# Nanobody substitutions against the sporulation lipoprotein YhcN/YlaJ

A surface that mixes aromatic and charged side chains poses a chemical problem for a binder. Nonpolar contact shields the rings from water, but covering the neighboring charges costs them hydration unless polar partners are supplied. The site examined here, on the Sporosarcina sporulation lipoprotein YhcN/YlaJ, is such a surface, and the binder is a 124-residue nanobody (VHH). All structures and binding outcomes below are computed predictions, not measurements.

Target sequence: MNKNSSITVYFYKKEEKSIRNVALFFIIILTLLGCNRLENGVHIYNNSTATSEQAEEIFSRDDRLVSSNAIFNDNKIISGVTVKTFSRFRKEKIEKDLKKKLKEAYPEFEIVVSADNKIVHMTSKLIQDKDDKNLGKELKAIVSLLKEET

Starting nanobody: QVQLVESGGGLVQAGDSLRVSCAGSGFTFSKRILGWFRQAPGKEREFVASINKHGDTLYADSVRGRFTISRDNAESMMYLQMNSLKPEDTAVYYCAAAGSDDVDGYKPAEYAYWGQGTQVTVSS

A model of the two together, with the target as the first chain:
């Protein structure tokens, strides 16, 4: 039957291996709770063989964002993000931070992140339309526009 | 020597407009994040508005739609146009320059250089 919290704490101190297993269990529970939450402001269209779950986590945990759009197509991730008004001075840093985190999660992908309002609008429209036939062409246009800007 | 000097404060009536100015010297004005803060008697210094090198602006909710921050890089001047002034806008107004580009732009601790302030008084 049950043990009170004092006995439970004493038990865990006595068994280092048991304490580590309990910690892993809590980490797994917290991860599952995060995965089950609806990603408010994260909109992903995944037309690739990779799971987008890590990208959802990356975007949803960044409290500098109002919303995020991401499109997975083949080996490319194209993202347009809307930055909170009080973070707008940090747009370039936010783009760089997000690109780095995504590259760590998806090392074989070509990754583009932009906080430019035009790119946010273009990615929103692609996600809304879900037109697989023209997706590759539209994504190439976005990438070309961003390379010319830089 | 970085210097920031405010001017243009004064006494006005509620509903009036007033423009305060900030002259900057001793730094590359065009590349610096600049801000306006204010301090009323007995209160903490509070954020009013800020502007970065790209011309992006931030405003406190209490002044949004009434105040406009601007910069003239050729003259090394920053301005705060204050319209529809209210008695609660009464304060000493400070211009400030940030210590780095890696800032949010509304926190006083991010600003390394400050002017002496100019008094704005709005009577009812």

Numbering is sequential along each chain and follows no antibody scheme. Each trial is compared with the parent sequence, the best design up to that point.

In the starting model, binder I33 in CDR1 and S50, N52 and D56 in CDR2 gather around target F89. Binder T57 makes a backbone hydrogen bond to target R88, and binder L58 lies against target T85, F86, R88 and F89. In CDR3, binder D102 and D104 form salt bridges with target R90, while binder Y106 rests on target F86.

## The surroundings of target F89

Here, in trial 1, the CDR2 substitutions N52Y, D56I and L58I are predicted to lower binding sharply. All three original residues touch target F89, and the variant yields no reliable complex. A larger ring at 52 or branching near the backbone at 56 could crowd this patch, but the effects cannot be separated.

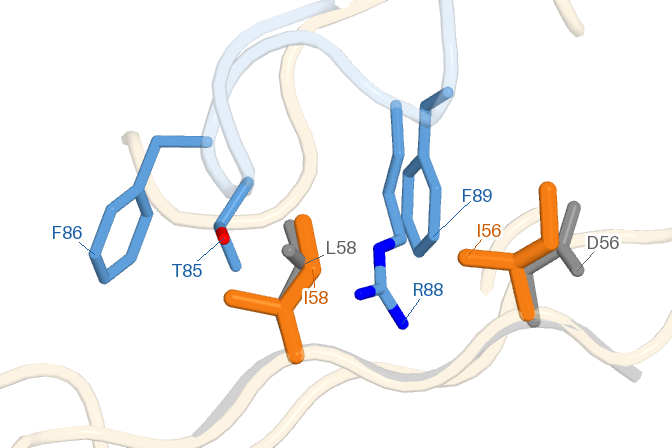
D56I and L58I are laid onto the earlier pose beside target T85, F86, R88 and F89, with old side chains gray, new ones orange and target residues blue. Dashes in these pictures mark polar contacts in a single prediction; only those that persist from model to model count as bonds in the text.

For trial 2, which pairs I33T with V103F, the predicted direction of binding is steeply downward. Binder I33 contacts target F89, whereas V103 in CDR3 only grazes target F89 and R90. No dependable pose emerges. Threonine may remove useful nonpolar surface, or phenylalanine may be too large for the edge of the site.

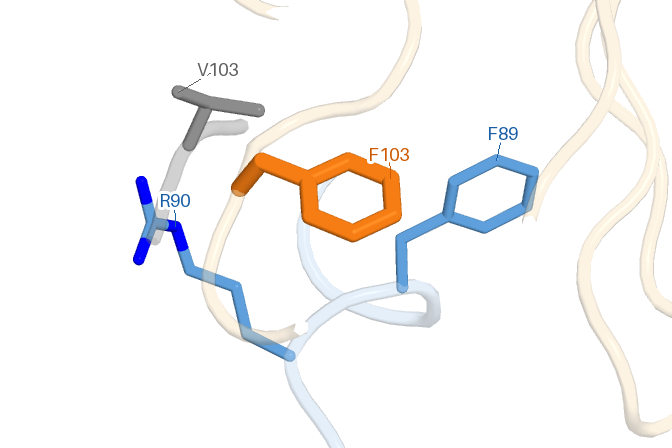
V103F is shown with target F89 and R90.

With N52I and D56M in place, the trial 3 binder plausibly binds much worse in the prediction. Two polar neighbors of target F89 become hydrophobic, yet the model cannot place the variant with confidence. Adding nonpolar surface beside the ring is apparently not enough in itself.

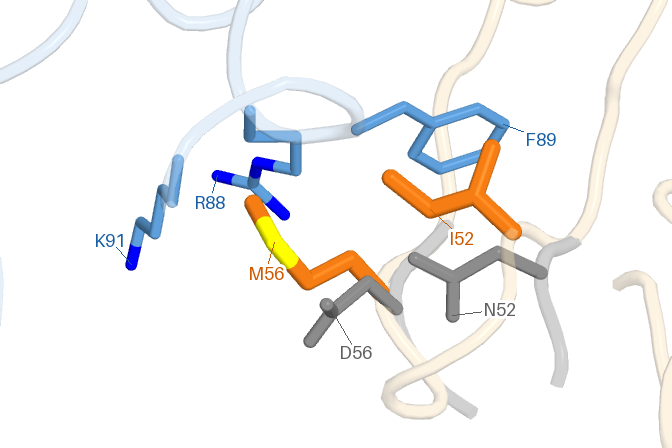
D56M and N52I are laid onto the earlier pose near target R88, F89 and K91.

In trial 4, D56L and L58I are predicted to raise binding greatly. Where binder D56 meets only target F89, leucine also reaches target R88 and E92. Binder I58 retains target R88 and F89 but not T85 or F86. Nearby, binder N52 gains a hydrogen bond to target E92, and binder H54 settles against target E92 and K96. Removing a carboxylate from beside an aromatic ring and a glutamate may relieve both a desolvation cost and charge repulsion. Both substitutions enter the parent sequence.

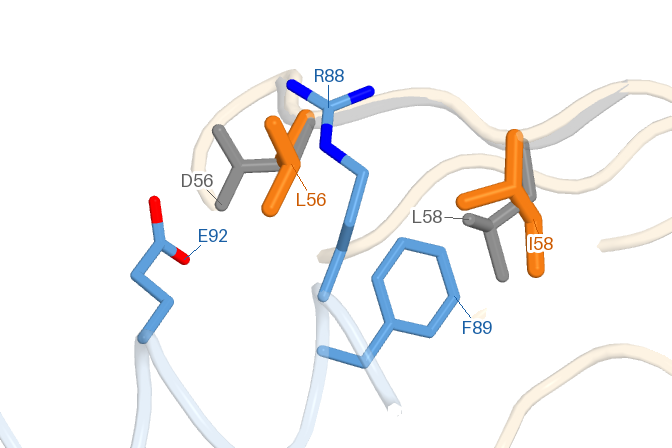
L58I and D56L are shown with target R88, F89 and E92, the old binder laid onto the new pose.

## The charged side chains around target R90 and E92

Trial 5 combines T57S, D102Y and V103I, and predicted binding moves far downward. In the parent, binder D102 holds target R90 through a salt bridge and a backbone hydrogen bond, and also touches target K93. Tyrosine cannot supply that charge, but with no credible pose and changes at 57 and 103 as well, the cause remains open.

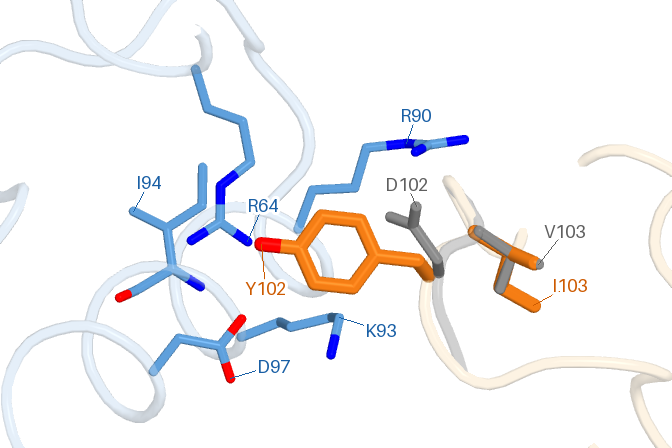
D102Y and V103I are laid onto the earlier pose near target R64, R90, K93, I94 and D97.

With H54D, L56D and D104Y, the trial 6 binder is expected to bind much worse. It adopts a different pose, in which binder D54 has no stable partner and binder D56 hydrogen-bonds to target N117. Binder Y104 lies against target R90 without the former salt bridge and makes backbone hydrogen bonds to target T85 and F86. Two new carboxylates may be unwelcome near target E92, although the lost ion pair could matter as much.

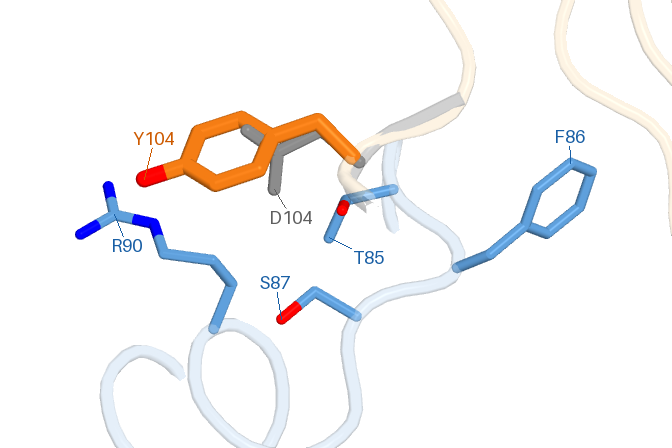
D104Y is shown with target T85, F86, S87 and R90, the old binder laid onto the new pose.

Here, in trial 7, T57S and D102Y lower predicted binding by a large margin. The nanobody again shifts. Binder S57 loses the backbone bond to target R88 and only brushes target F86, while binder Y102 finds no lasting contact. The pair thus appears unfavorable with or without V103I.

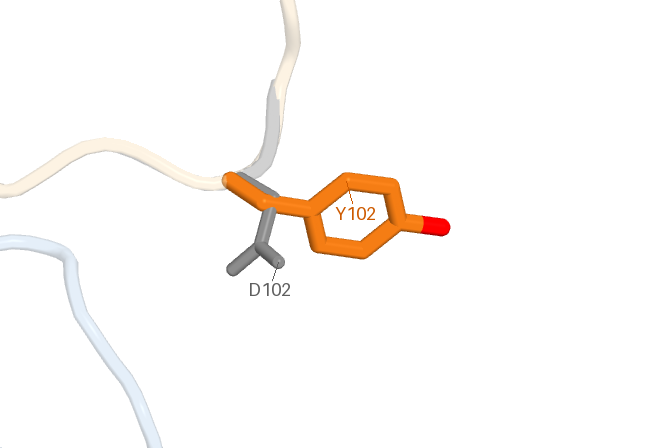
D102Y is shown with the old binder laid onto the new pose, and no target residue is near enough to be drawn.

For N52D, L56I and D104E in trial 8, the predicted direction is plainly downward. In an altered pose, binder D52 and I56 leave target F89 and E92 for target F86, with I56 also reaching target N117. Binder E104 keeps a salt bridge to target R90 and adds hydrogen bonds to target T85 and F86. These new bonds do not seem to repay the displacement of CDR2.

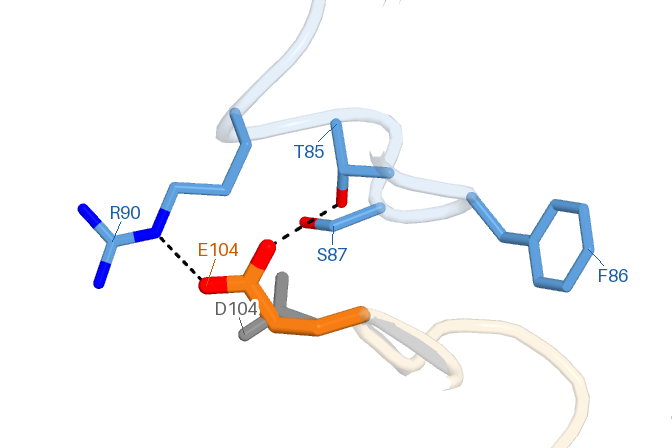
D104E is shown with target T85, F86, S87 and R90, the old binder laid onto the new pose.

## The binder loops along target R88 and F89

With I58L and V103I in place, the trial 9 binder plausibly binds about the same in the model. Leucine at 58 covers target R88 and F89 just as isoleucine does, and binder I103, like valine, only skims target S87, F89 and R90. Binder D101 comes to rest on target K93. The similarity suggests that D56L supplies most of the gain in trial 4. The parent sequence is unchanged.

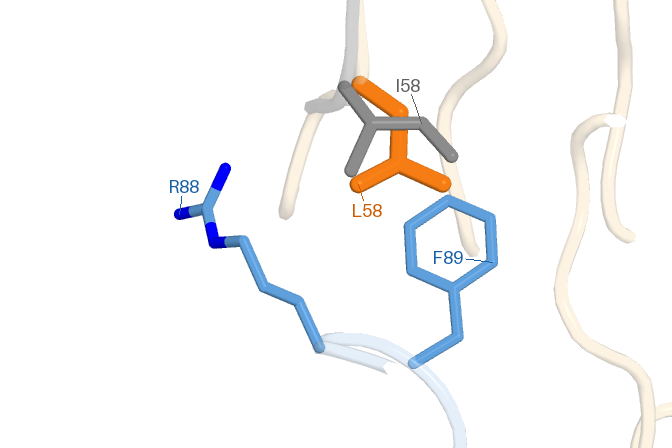
I58L is shown with target R88 and F89.

In trial 10, L56F and I58V are predicted to weaken binding severely. Both parent residues lie against target R88 and F89, and the variant has no trustworthy pose. One side chain grows while the other shrinks, so the loss may reflect poor shape even though both stay hydrophobic.

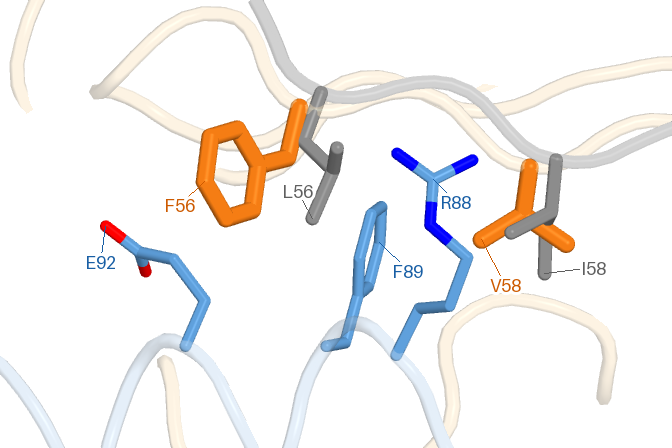
L56F and I58V are shown with target R88, F89 and E92.

Trial 11 joins N52D to D101S, and the computed trend in binding is strongly downward. No convincing complex forms. Binder D101 has only marginal contact with target K93, whereas binder N52 touches target F89 and hydrogen-bonds to E92. Aspartate would replace the amide donor with a charge that repels the glutamate. This fits trial 8, although neither trial isolates N52D.

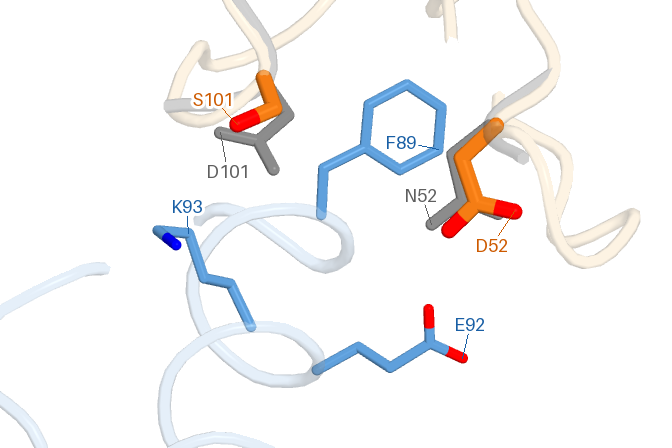
N52D and D101S are laid onto the earlier pose near target F89, E92 and K93.

Carrying T57S and V103I, the trial 12 binder is expected to bind about as well as the parent, which is retained. Binder S57 keeps the backbone hydrogen bond to target R88, which need not depend on the threonine methyl, and I103 stays peripheral. Trial 5 differs only by D102Y, so tyrosine accounts for the loss in that background.

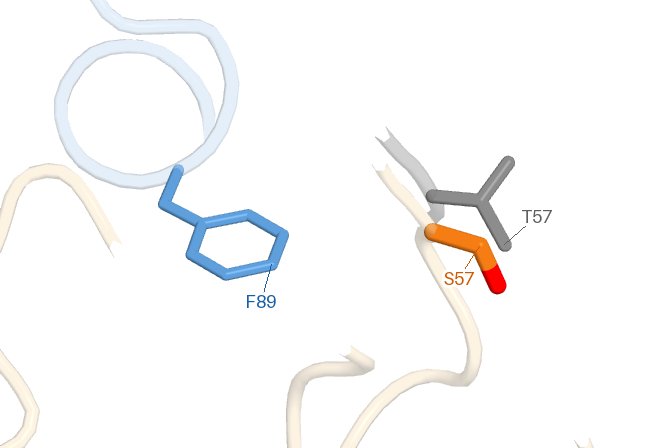
T57S is shown with target F89.

## CDR2 and CDR3 across the helical face

Here, in trial 13, D102Y and V103H are predicted to reduce binding greatly. The salt bridge from binder 102 to target R90 is forfeited, and a polar ring replaces the small valine beside target F89 and R90. The variant cannot be positioned reliably, so no new contacts are available to explain the result.

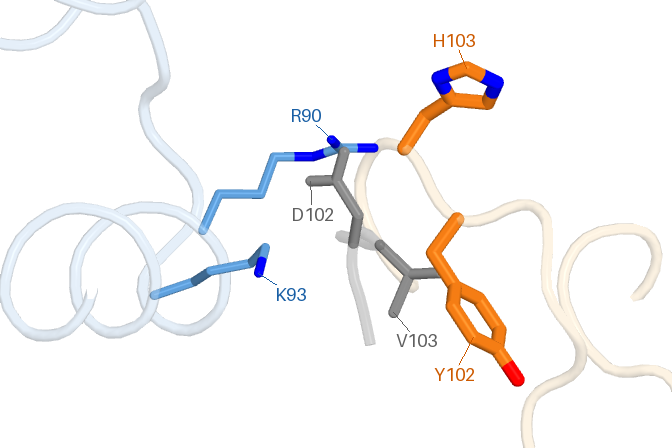
V103H and D102Y are laid onto the earlier pose near target R90 and K93.

For S50M with L56I in trial 14, predicted binding runs clearly downward. The pose changes, and both residues leave target F89 for F86, with binder I56 also touching target N117. Trial 8 shows the same displacement of I56, which suggests that isoleucine fits here less well than leucine. The bulk of methionine may also contribute.

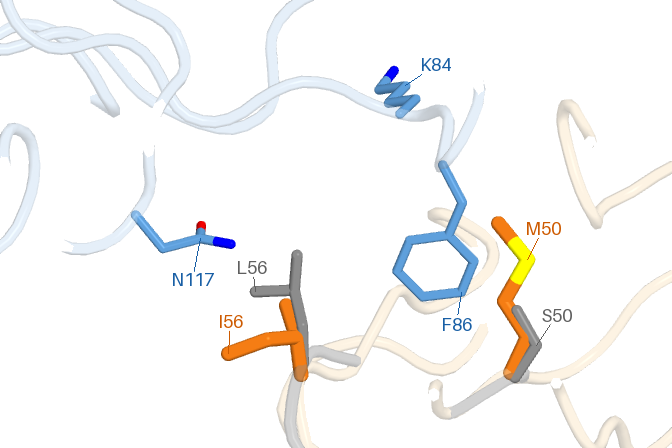
L56I and S50M are shown with target K84, F86 and N117, the old binder laid onto the new pose.

With L56R, V103Y and D104I in place, the trial 15 binder plausibly binds far worse in the prediction. No well-defined pose is found. Arginine at 56 could pair with target E92 but would also put positive charge beside target R88. Isoleucine at 104 removes a salt bridge to target R90, and tyrosine adds bulk at 103. Any of these could be responsible.

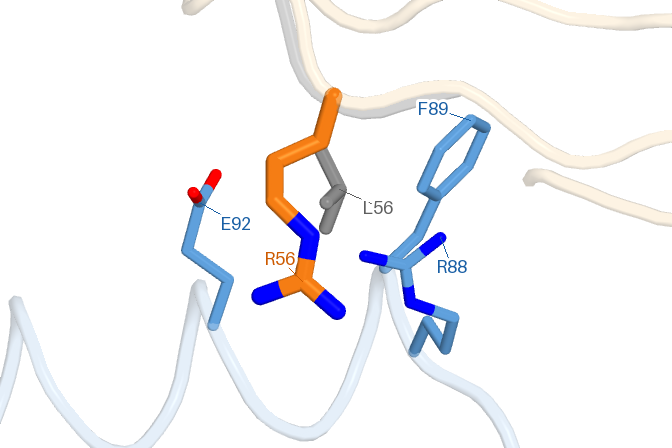
L56R is laid onto the earlier pose near target R88, F89 and E92.

In trial 16, I58L, D102Y and V103I are predicted to raise binding plainly. Binder Y102 gives up the salt bridge but keeps the backbone hydrogen bond to target R90, and it lies against target R64, R90, K93 and I94. An aromatic ring suits both isoleucine and the long stems of basic side chains. Binder L58 and I103 keep their predecessors' contacts, and binder D101 rests on target K93. All three substitutions enter the parent sequence.

Trial 9 differs only in lacking D102Y, so tyrosine earns the gain in this background. Its unfavorable appearances all involve I58 together with T57S or V103H, and the contacts do not explain this dependence on context.

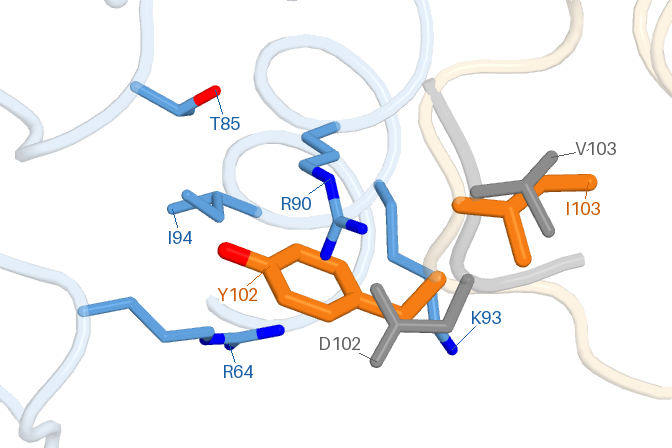
D102Y and V103I are shown with target R64, T85, R90, K93 and I94.

Trial 17 brings together L56H, Y102S and E110K, and the predicted direction of binding is sharply downward. The model finds no secure pose. Histidine makes position 56 more polar, and serine removes the ring at 102. Binder E110 in CDR3 forms a salt bridge with target R90 in the parent, so lysine would probably turn attraction into repulsion. The individual contributions are unresolved.

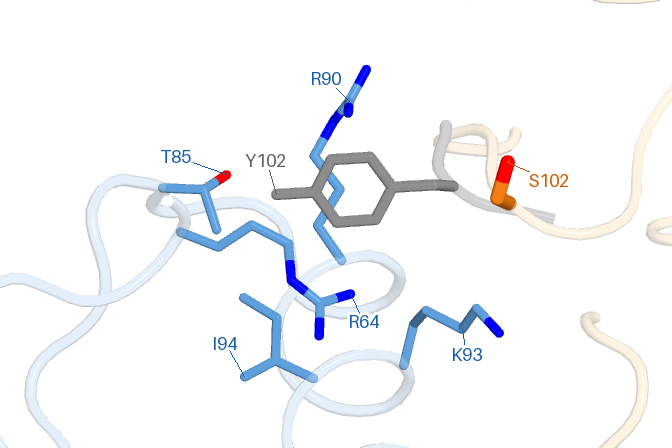
Y102S is laid onto the earlier pose near target R64, T85, R90, K93 and I94.

With S50N, L58I and I103Q, the trial 18 binder is expected to bind much worse. It too lacks a reliable pose. Asparagine enlarges a close neighbor of target F89, and glutamine places an amide at the margin of target F89 and R90. The variant also pairs I58 with Y102 again, so the two amides cannot be assumed to cause the loss.

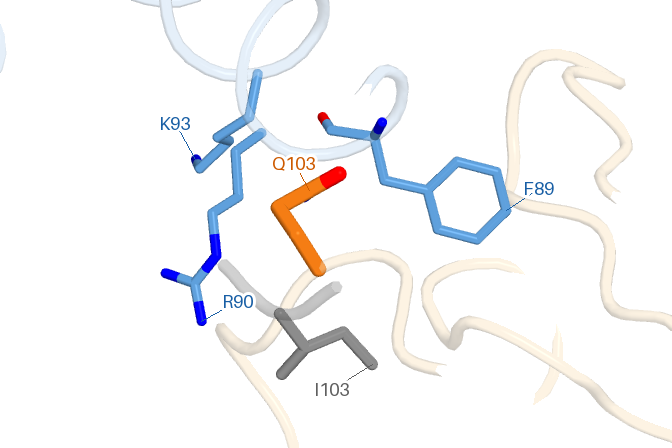
I103Q is laid onto the earlier pose near target F89, R90 and K93.

## The assembled interface

The best design is that of trial 16. It differs from the start by D56L, D102Y and V103I, with position 58 restored to leucine. It is predicted to bind far better than the starting nanobody, although its modelled interface is only moderately confident.

Final nanobody: QVQLVESGGGLVQAGDSLRVSCAGSGFTFSKRILGWFRQAPGKEREFVASINKHGLTLYADSVRGRFTISRDNAESMMYLQMNSLKPEDTAVYYCAAAGSDYIDGYKPAEYAYWGQGTQVTVSS

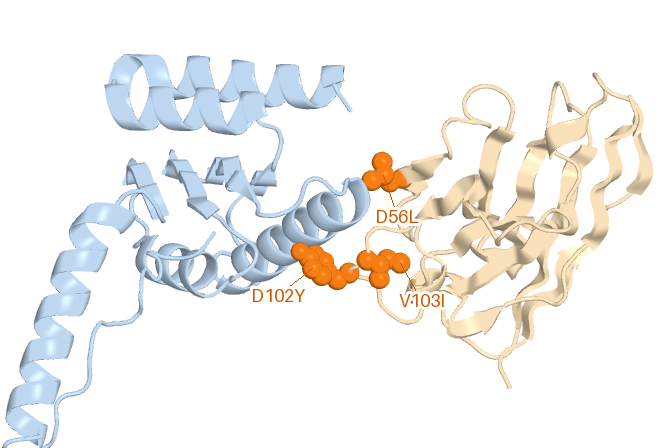
The whole final complex is shown with the target pale blue, the binder pale orange and the side chains that differ from the start as orange spheres.

## What the target asks of a binder

The predictions favor a closely fitted, uncharged cover for target F89, built from binder I33, S50, N52, L56 and L58. Leucine is the preferred residue tried at 56, where it spans target R88, F89 and E92. Binder N52 offers an amide to target E92, and binder H54 lies against target E92 and K96. Serine can preserve the backbone bond from binder 57 to target R88, and isoleucine can serve at 58, but neither is favorable in any variant carrying Y102.

On the basic side, the predictions favor acidic binder residues, with D104 and E110 pairing with target R90 and D101 with target K93. Tyrosine at 102 adds contact with target R64 and I94 and is favorable alongside T57, L58 and I103. Position 103 tolerates valine or isoleucine.

The models argue against acidic residues at binder 52, 54 and 56, larger side chains at 50, aromatic or polar residues at 103, and loss of the negative charge at 104 or 110. These cautions come from combined substitutions and are therefore provisional. Every variant that moves CDR2 away from target F89 is predicted to bind worse, even when it forms new hydrogen bonds elsewhere.